# Reshaping a nanobody interface on the methyltransferase RlmH

The nanobody covered a surface made of an exposed strand, the start of the helix after it, and several neighboring loops. This surface belonged to RlmH, the 23S rRNA (pseudouridine(1915)-N(3))-methyltransferase from Eubacteriales.

Target sequence: MQIKLIVVGNVKETFYQNKIEEFQKQINKKISIQLICLKDESIPKQTSETVIRKIKETEGEKILSQIQNTDYVAALCIDGKKMDNSKIKKSIATAEQRGKSSIAFVIGGSLGLSDAVVKRADEKISFSNMTFPHQLMRVMLMEVLADTICGK

Starting nanobody: QVQLQESGGGLVQAGGSLRLSCAASGRTSSLSAMGWFRQAPGKEREFVATVNLIRDYTVYADFVKGRFTLSRDNAKNMVYLQMNSLKPEDTAVYYCGASTSGQVMRRKGPVSYWGQGTQVTVSS

Computed backbone of the complex, before any changes:
Amino acid sequence: MQIKLIVVGNVKETFYQNKIEEFQKQINKKISIQLICLKDESIPKQTSETVIRKIKETEGEKILSQIQNTDYVAALCIDGKKMDNSKIKKSIATAEQRGKSSIAFVIGGSLGLSDAVVKRADEKISFSNMTFPHQLMRVMLMEVLADTICGK
Amino acid sequence: QVQLQESGGGLVQAGGSLRLSCAASGRTSSLSAMGWFRQAPGKEREFVATVNLIRDYTVYADFVKGRFTLSRDNAKNMVYLQMNSLKPEDTAVYYCGASTSGQVMRRKGPVSYWGQGTQVTVSS
């Protein structure tokens, strides 16, 4: 079983970059994890719902190109099921039970995930009813993954 | 907590203009977005325009078609909605909304705080 983490956009803060590297090293001691960072699309300073939807669709196509039929896909959405260590363990177990080669956690850009990505997902997950900055969400997800896989 | 206070509503003839204002007070440093929604009688509250305060971009509902312009005064914690070429269909209660989320505030879900609303009535 492998973990993929597919994210849109770059982490600019050095502190967050270091935390991501630290958690990735911890997780890799127990299970293979691949971090796939995709470039986000530019957002016009003045824009519309139609343009925003097109940008999300473009980002979604990039995400889907990284997903294989053998991936169990968990998409981070505000309306997803709350995530904790127990939920992650269940998701990994479900992926293994279905014969999947990997579990892919997907975090969209600041605009959120396209409908196509959500439709592909095997489940939707969330950290809370509140949303967090997208750069922080990947750090928080990796912390929970490290605690779940490596912690006691 | 954040409190939002709208002003600037009123009665105007079709083709006319109004400027709505929203003042934010309280712990405003936690806000990531501010904007406007509207609700006509018997209809659901719908998105009009929002600004993302973190990435500094503004999203307009497609029905706006360039008639409305959202602007802000960060020093005063104010956002404004300049509404031009008003139509009777624009008649609604206009609500200021604010969010602590980093996501685009285009639906009620991401909205953390609401104002009381201000009535806009456009006569033919």

All structures were modeled, so every effect on binding described here is a prediction and not a measurement. Residues are numbered sequentially along each chain, without an antibody numbering scheme. Each round began from the baseline, the best design up to that point.

## CDR2 along the target strand

Round 1 made the replacement V59A. Binder Val59 had rested against target Thr47, Ser48, Glu49 and Ile52. Introduced into the binder, V59A gave a compromised predicted affinity. The variant could not be placed reliably on the target. Valine's branched side chain probably supplied packing beside the paired backbones that alanine was too small to provide.

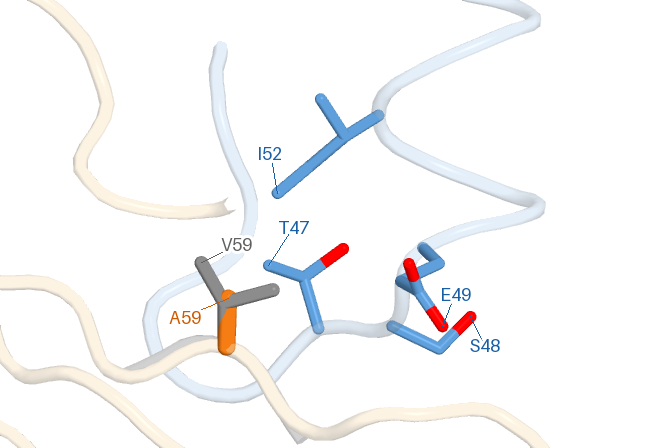
V59A is shown with the old side chain in gray, the new one in orange, and target Thr47, Ser48, Glu49 and Ile52 in blue. Dashes in these pictures mark polar contacts in a single prediction; a bond that most other predictions lack is treated as absent in the text.

Round 2 tested D56W/Y57P. Binder Asp56 had formed a salt bridge with target Lys45, and binder Tyr57 had lain against target Ile43 and Lys45. The binder bearing D56W/Y57P was predicted to engage the target far less tightly than the baseline did. No dependable complex emerged. Losing the charge pair, losing the aromatic ring or constraining the backbone with proline could each have contributed.

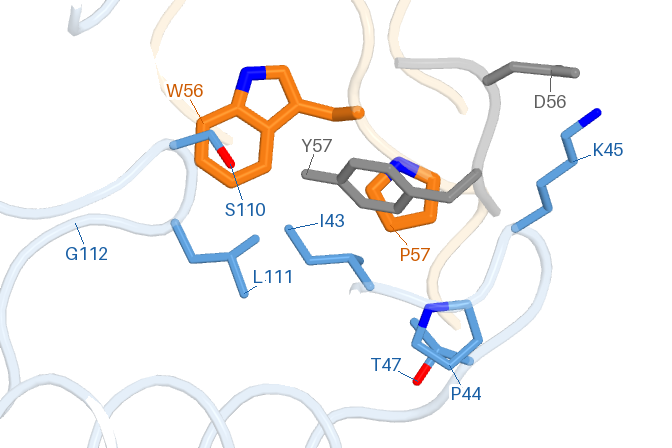
D56W/Y57P is shown near target Ile43, Pro44, Lys45 and Leu111.

## CDR3 and CDR2 at the target loops

Round 3 introduced S101H in CDR3, where Ser101 had only grazed target Thr131. In the S101H variant, modeled recognition of the target was about equal to that of the baseline. Histidine reached target Ile78, but the contact brought no evident benefit, and serine was kept.

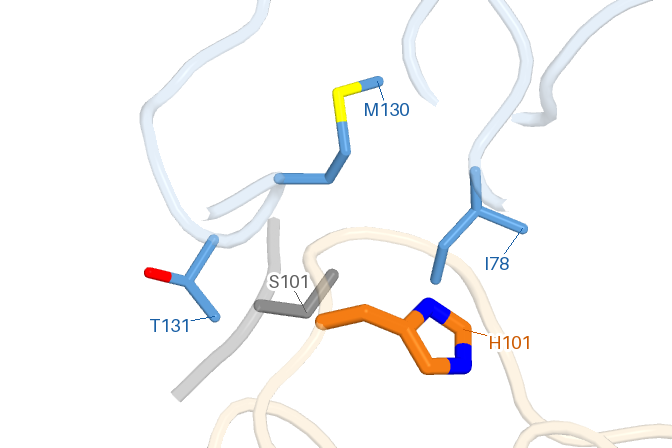
S101H is shown with target Ile78, Met130 and Thr131.

Round 4 combined Y57H/S101T, changing the binder ring that lay on target Ile43 and Lys45 and the binder serine near target Thr131. Here is what the pair did to this binder: it lowered the computed affinity. The binding geometry was too uncertain to interpret. A smaller, more polar ring may have suited that patch poorly, although threonine could have shared the blame.

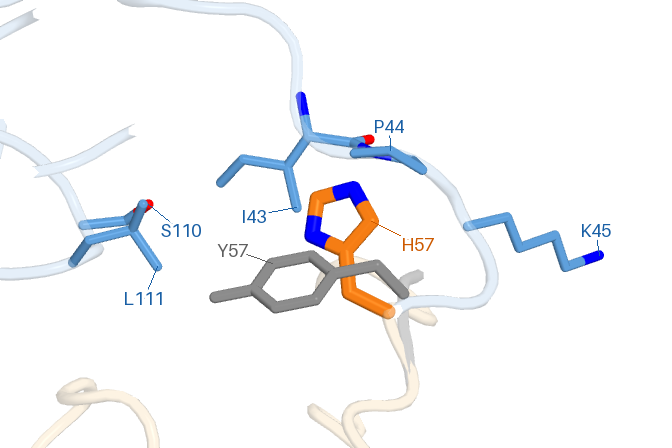
Y57H is shown with target Ile43, Lys45, Ser110 and Leu111.

Round 5 tried V104I, enlarging a CDR3 valine that had sat against target Leu111. The V104I variant probably bound the target about equally, according to the prediction. Isoleucine only brushed target Ser110 and Leu111, while binder Ser101 settled onto target Thr131. The extra carbon apparently found no useful space to fill, and the starting design remained the baseline.

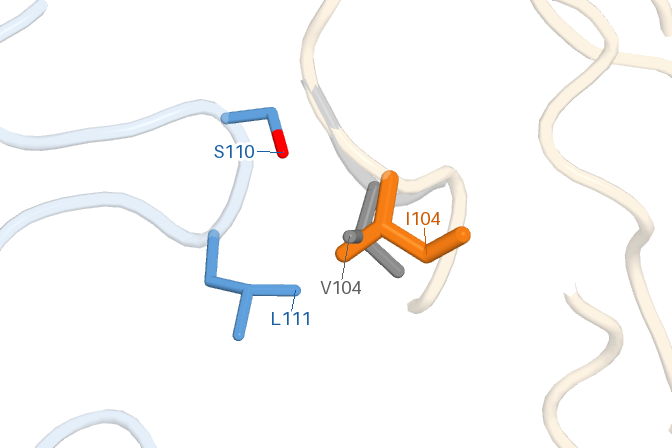
V104I is shown beside target Ser110 and Leu111.

Round 6 paired N52H/Q103Y. Binder Asn52 had made no consistent contact, and binder Gln103 had leaned on target Thr131. When we introduced N52H/Q103Y, what we saw was tighter predicted binding, and this variant became the baseline. Binder His52 met target Ser110, while binder Tyr103 spread across target Ile78, Ser110, Gly112 and Met130. Target Ser110 also gained a hydrogen bond from binder Tyr57 and a backbone pairing with binder Val104, and binder Arg106 came against target Ile52. The broad tyrosine ring plausibly helped seat CDR3 among the loops, but neither replacement was tested alone.

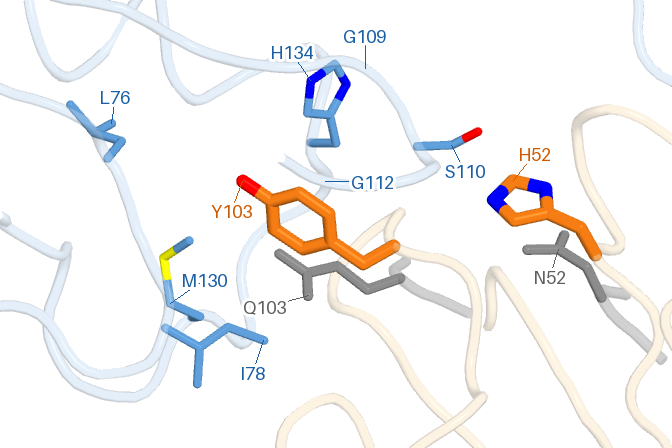
N52H/Q103Y is shown with target Ile78, Ser110, Gly112, Met130 and His134.

## CDR2 beside target Ile43, Lys45 and Gln46

Round 7 made Y57F. Binder Tyr57 had by then been touching target Ile43, Lys45 and Leu111 and hydrogen bonding to target Ser110. Introduced into the binder, Y57F gave an improved predicted affinity and was carried forward. Phenylalanine stayed against Ile43 and Lys45 but gave up the other contacts. This largely nonpolar site may have favored a plain ring, since a hydrogen bond does not always repay the cost of stripping water from a hydroxyl.

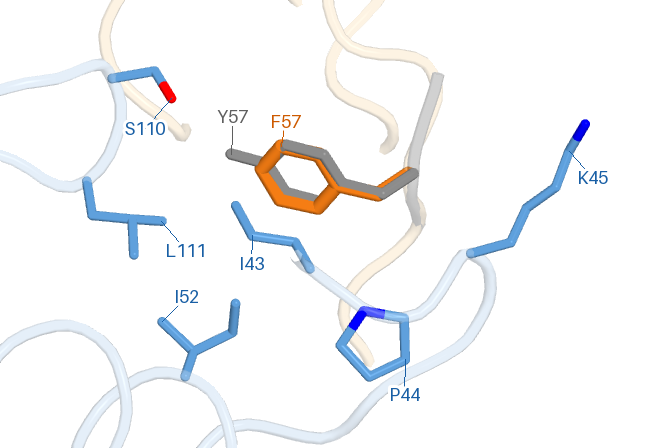
Y57F is shown among target Ile43, Lys45, Ser110 and Leu111.

Round 8 tested F57Y/R106A. Binder Phe57 had rested on target Ile43 and Lys45. Binder Arg106 had touched target Glu49 and Ile52, forming a salt bridge with the glutamate while lying near the positive charge of target Lys56. The binder bearing F57Y/R106A was expected to engage the target less tightly than the baseline did. Tyrosine kept the ring contacts, alanine scarcely reached Glu49, and binder Arg55 lost its packing against target Asp40. Undoing the previous round could explain the decline, so the effect of alanine remained unresolved.

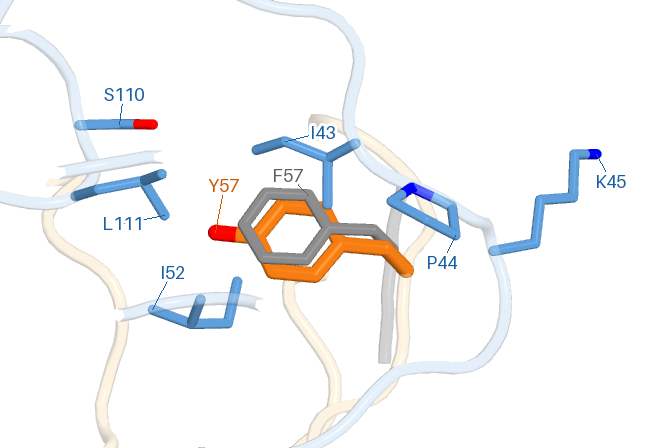
F57Y is shown among target Ile43, Lys45, Ser110 and Leu111.

Round 9 introduced T58I. Binder Thr58 had formed main-chain hydrogen bonds with target Lys45 and Thr47. In the T58I variant, computed recognition roughly matched that of the baseline, which was retained. The backbone pairing survived, and isoleucine leaned on target Gln46, but binder Tyr60 lost its hydrogen bond to that glutamine. The gain and loss may have canceled.

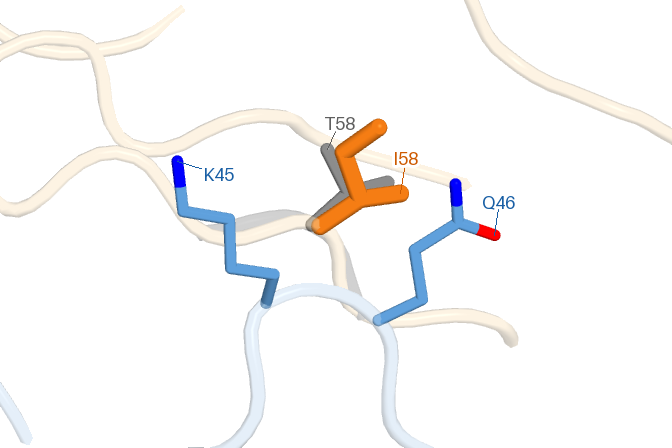
T58I is shown with target Lys45 and Gln46.

## Around target Ile78 and His134

Round 10 made S101A. In this baseline, binder Ser101 had shared a backbone hydrogen bond with target His134. Here is what S101A did to the binder: it lowered the predicted affinity. The bond disappeared, and alanine only skimmed target Thr131 through His134. Because alanine offers the same backbone groups, the effect was probably indirect, perhaps through loop shape. Histidine had been tolerated here, but in a design that lacked this bond.

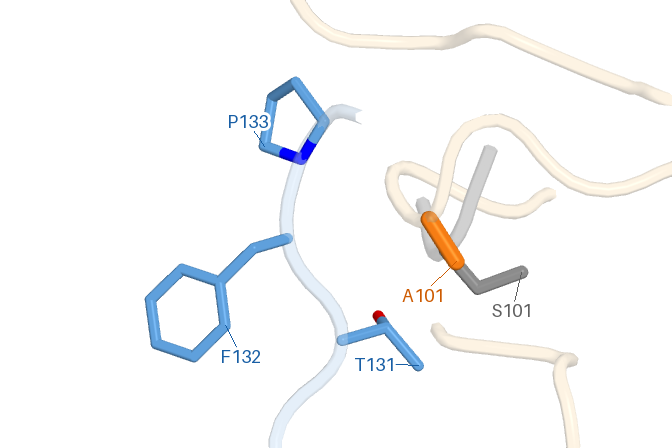
S101A is shown with target Thr131, Phe132 and Pro133.

Round 11 combined S101E/G102T. Binder Ser101 had held its backbone bond to target His134, and binder Gly102 had lightly touched target Ser110 and His134. The S101E/G102T variant probably bound the target far worse, as modeled. Glutamate lay against target Ile78 and threonine against target His134 and Met137, but the backbone bond was gone and binder Pro110 no longer rested on Ile78. A charge beside a nonpolar residue, or a branched residue in place of flexible glycine, could have unsettled the loop.

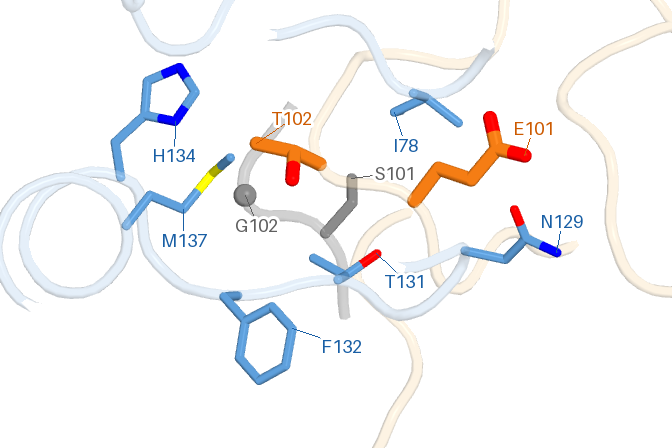
S101E/G102T is shown with target Ile78, Thr131, His134 and Met137.

Round 12 tested F57L/P110D. Binder Phe57 had covered target Ile43 and Lys45, and binder Pro110 had contacted target Ile78. When we introduced F57L/P110D, what we saw was much looser predicted binding. Leucine kept the ring's partners, but aspartate hardly met Ile78, and binder Arg55 lost its hold on target Asp40, Glu41 and Ile43. Either thinner packing in CDR2 or an acid near Ile78 might have been responsible.

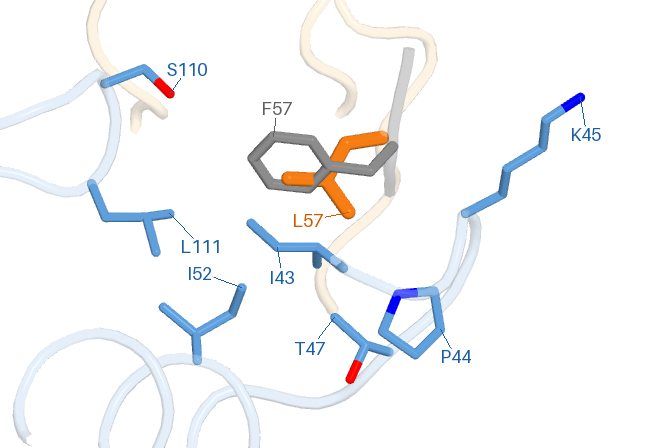
F57L is shown with target Ile43, Lys45, Ile52 and Leu111.

## The target helix and the interface rim

Round 13 made R106I. Binder Arg106 had lain on target Ile52 and formed a salt bridge with target Glu49, close to target Lys56. Introduced into the binder, R106I gave an improved computed affinity and set a new baseline. Isoleucine only grazed Ile52. Binder Asp62 gained a backbone hydrogen bond to target Glu49, although their negative charges also drew close. With so little new packing, relief of repulsion from Lys56 was a plausible explanation. Alanine should have offered that relief too, but the accompanying F57Y may have masked it.

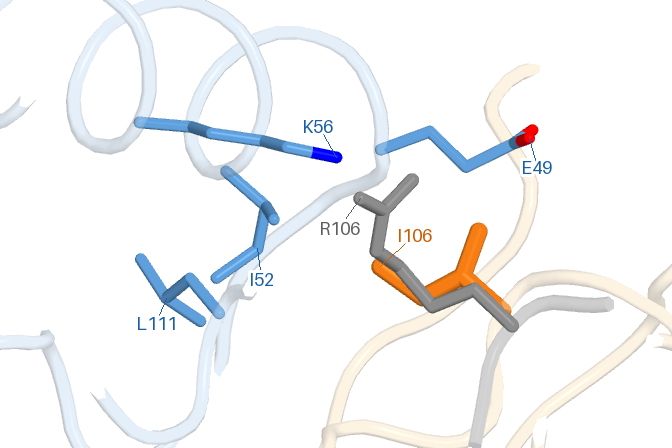
R106I is shown with target Glu49, Ile52, Lys56 and Leu111.

Round 14 tried P110V. Binder Pro110 had made only glancing contact with target Ile78 in this baseline. The binder bearing P110V was predicted to engage the target about as tightly as the baseline did. Valine touched Ile78 just as lightly, suggesting that another small nonpolar residue was acceptable there. Proline was kept.

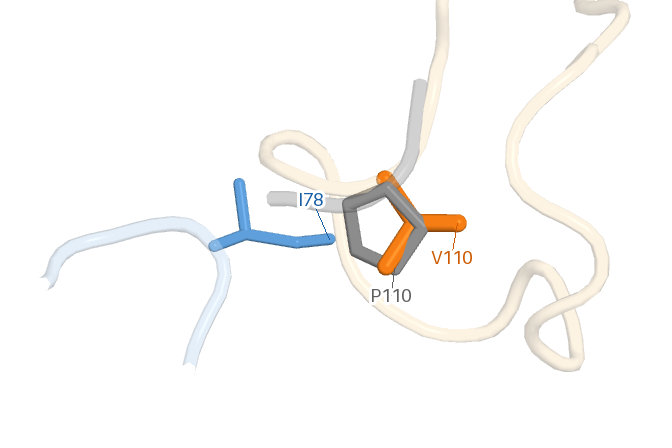
P110V is shown beside target Ile78.

Round 15 paired T58N/G109S. Binder Thr58 had bonded through its backbone to target Lys45 and Thr47, and binder Gly109 had just reached target Ile78. In the T58N/G109S variant, predicted recognition was about equal to that of the baseline, so neither change was adopted. Asparagine preserved the pairing and added packing and a hydrogen bond with target Gln46, while the new serine stayed peripheral. As with isoleucine, binder position 58 seemed to act mainly through its backbone.

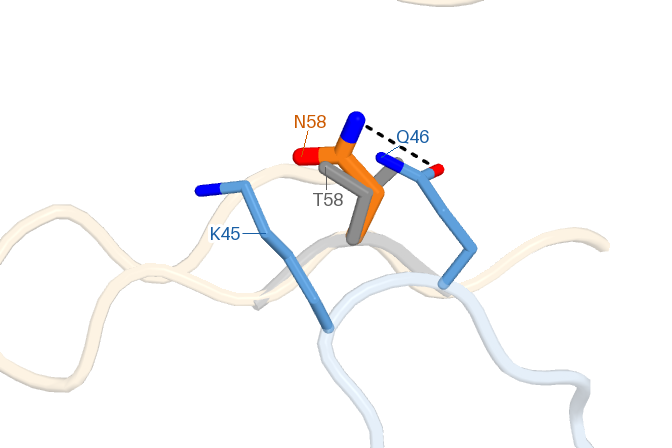
T58N is shown with target Lys45 and Gln46.

Round 16 tested R55F/R107E. Binder Arg55 had lain against target Asp40 and Ile43, forming a salt bridge with the aspartate and hydrogen bonds to target Ser110 and the backbone of target Glu41. Binder Arg107 had no lasting contact. Here is what R55F/R107E did to the binder: it lowered the expected affinity. Phenylalanine shifted onto target Ser110 and His134, glutamate formed a salt bridge with target Arg53, and binder Tyr103 lost contact with His134. The new interactions probably failed to make up for the polar network of Arg55, though the replacements were not separated.

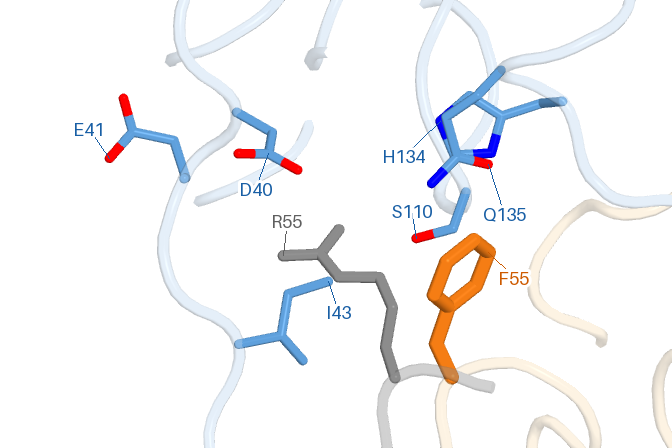
R55F is shown with target Asp40, Glu41, Ile43, Ser110 and His134.

## The whole interface

The best design came from round 13. It carried N52H/Y57F/Q103Y/R106I and was predicted to bind far better than the starting nanobody, with a confidently modeled interface.

Final nanobody: QVQLQESGGGLVQAGGSLRLSCAASGRTSSLSAMGWFRQAPGKEREFVATVHLIRDFTVYADFVKGRFTLSRDNAKNMVYLQMNSLKPEDTAVYYCGASTSGYVMIRKGPVSYWGQGTQVTVSS

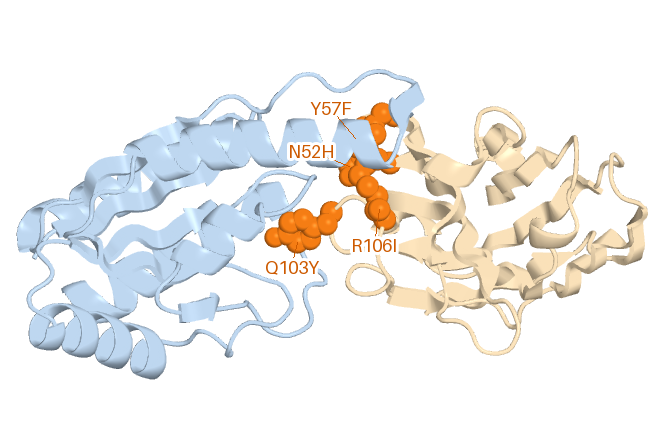
The final complex is shown with the target in pale blue, the binder in pale orange, and the side chains changed from the start as orange spheres.

The predictions favored a binder that paired its backbone with the target strand through positions 58 and 60, with latitude in the side chain at 58. Around that pairing, they favored valine over alanine at binder position 59 and phenylalanine at 57. Binder Arg55 and Asp56 supplied opposite charges to target Asp40 and Lys45, while framework Phe47 and Asp62 met the start of the target helix. In CDR3, the preferred combination was Ser101, an aromatic Tyr103 (tested only with His52), a branched nonpolar residue at 104, and isoleucine in place of arginine at 106.

The predictions argued against trimming binder Val59 or Ser101 to alanine. Less certainly, because the evidence came from paired replacements, they also argued against removing the CDR2 charges, putting proline, histidine or leucine at 57, enlarging binder Gly102, or placing acids beside target Ile78.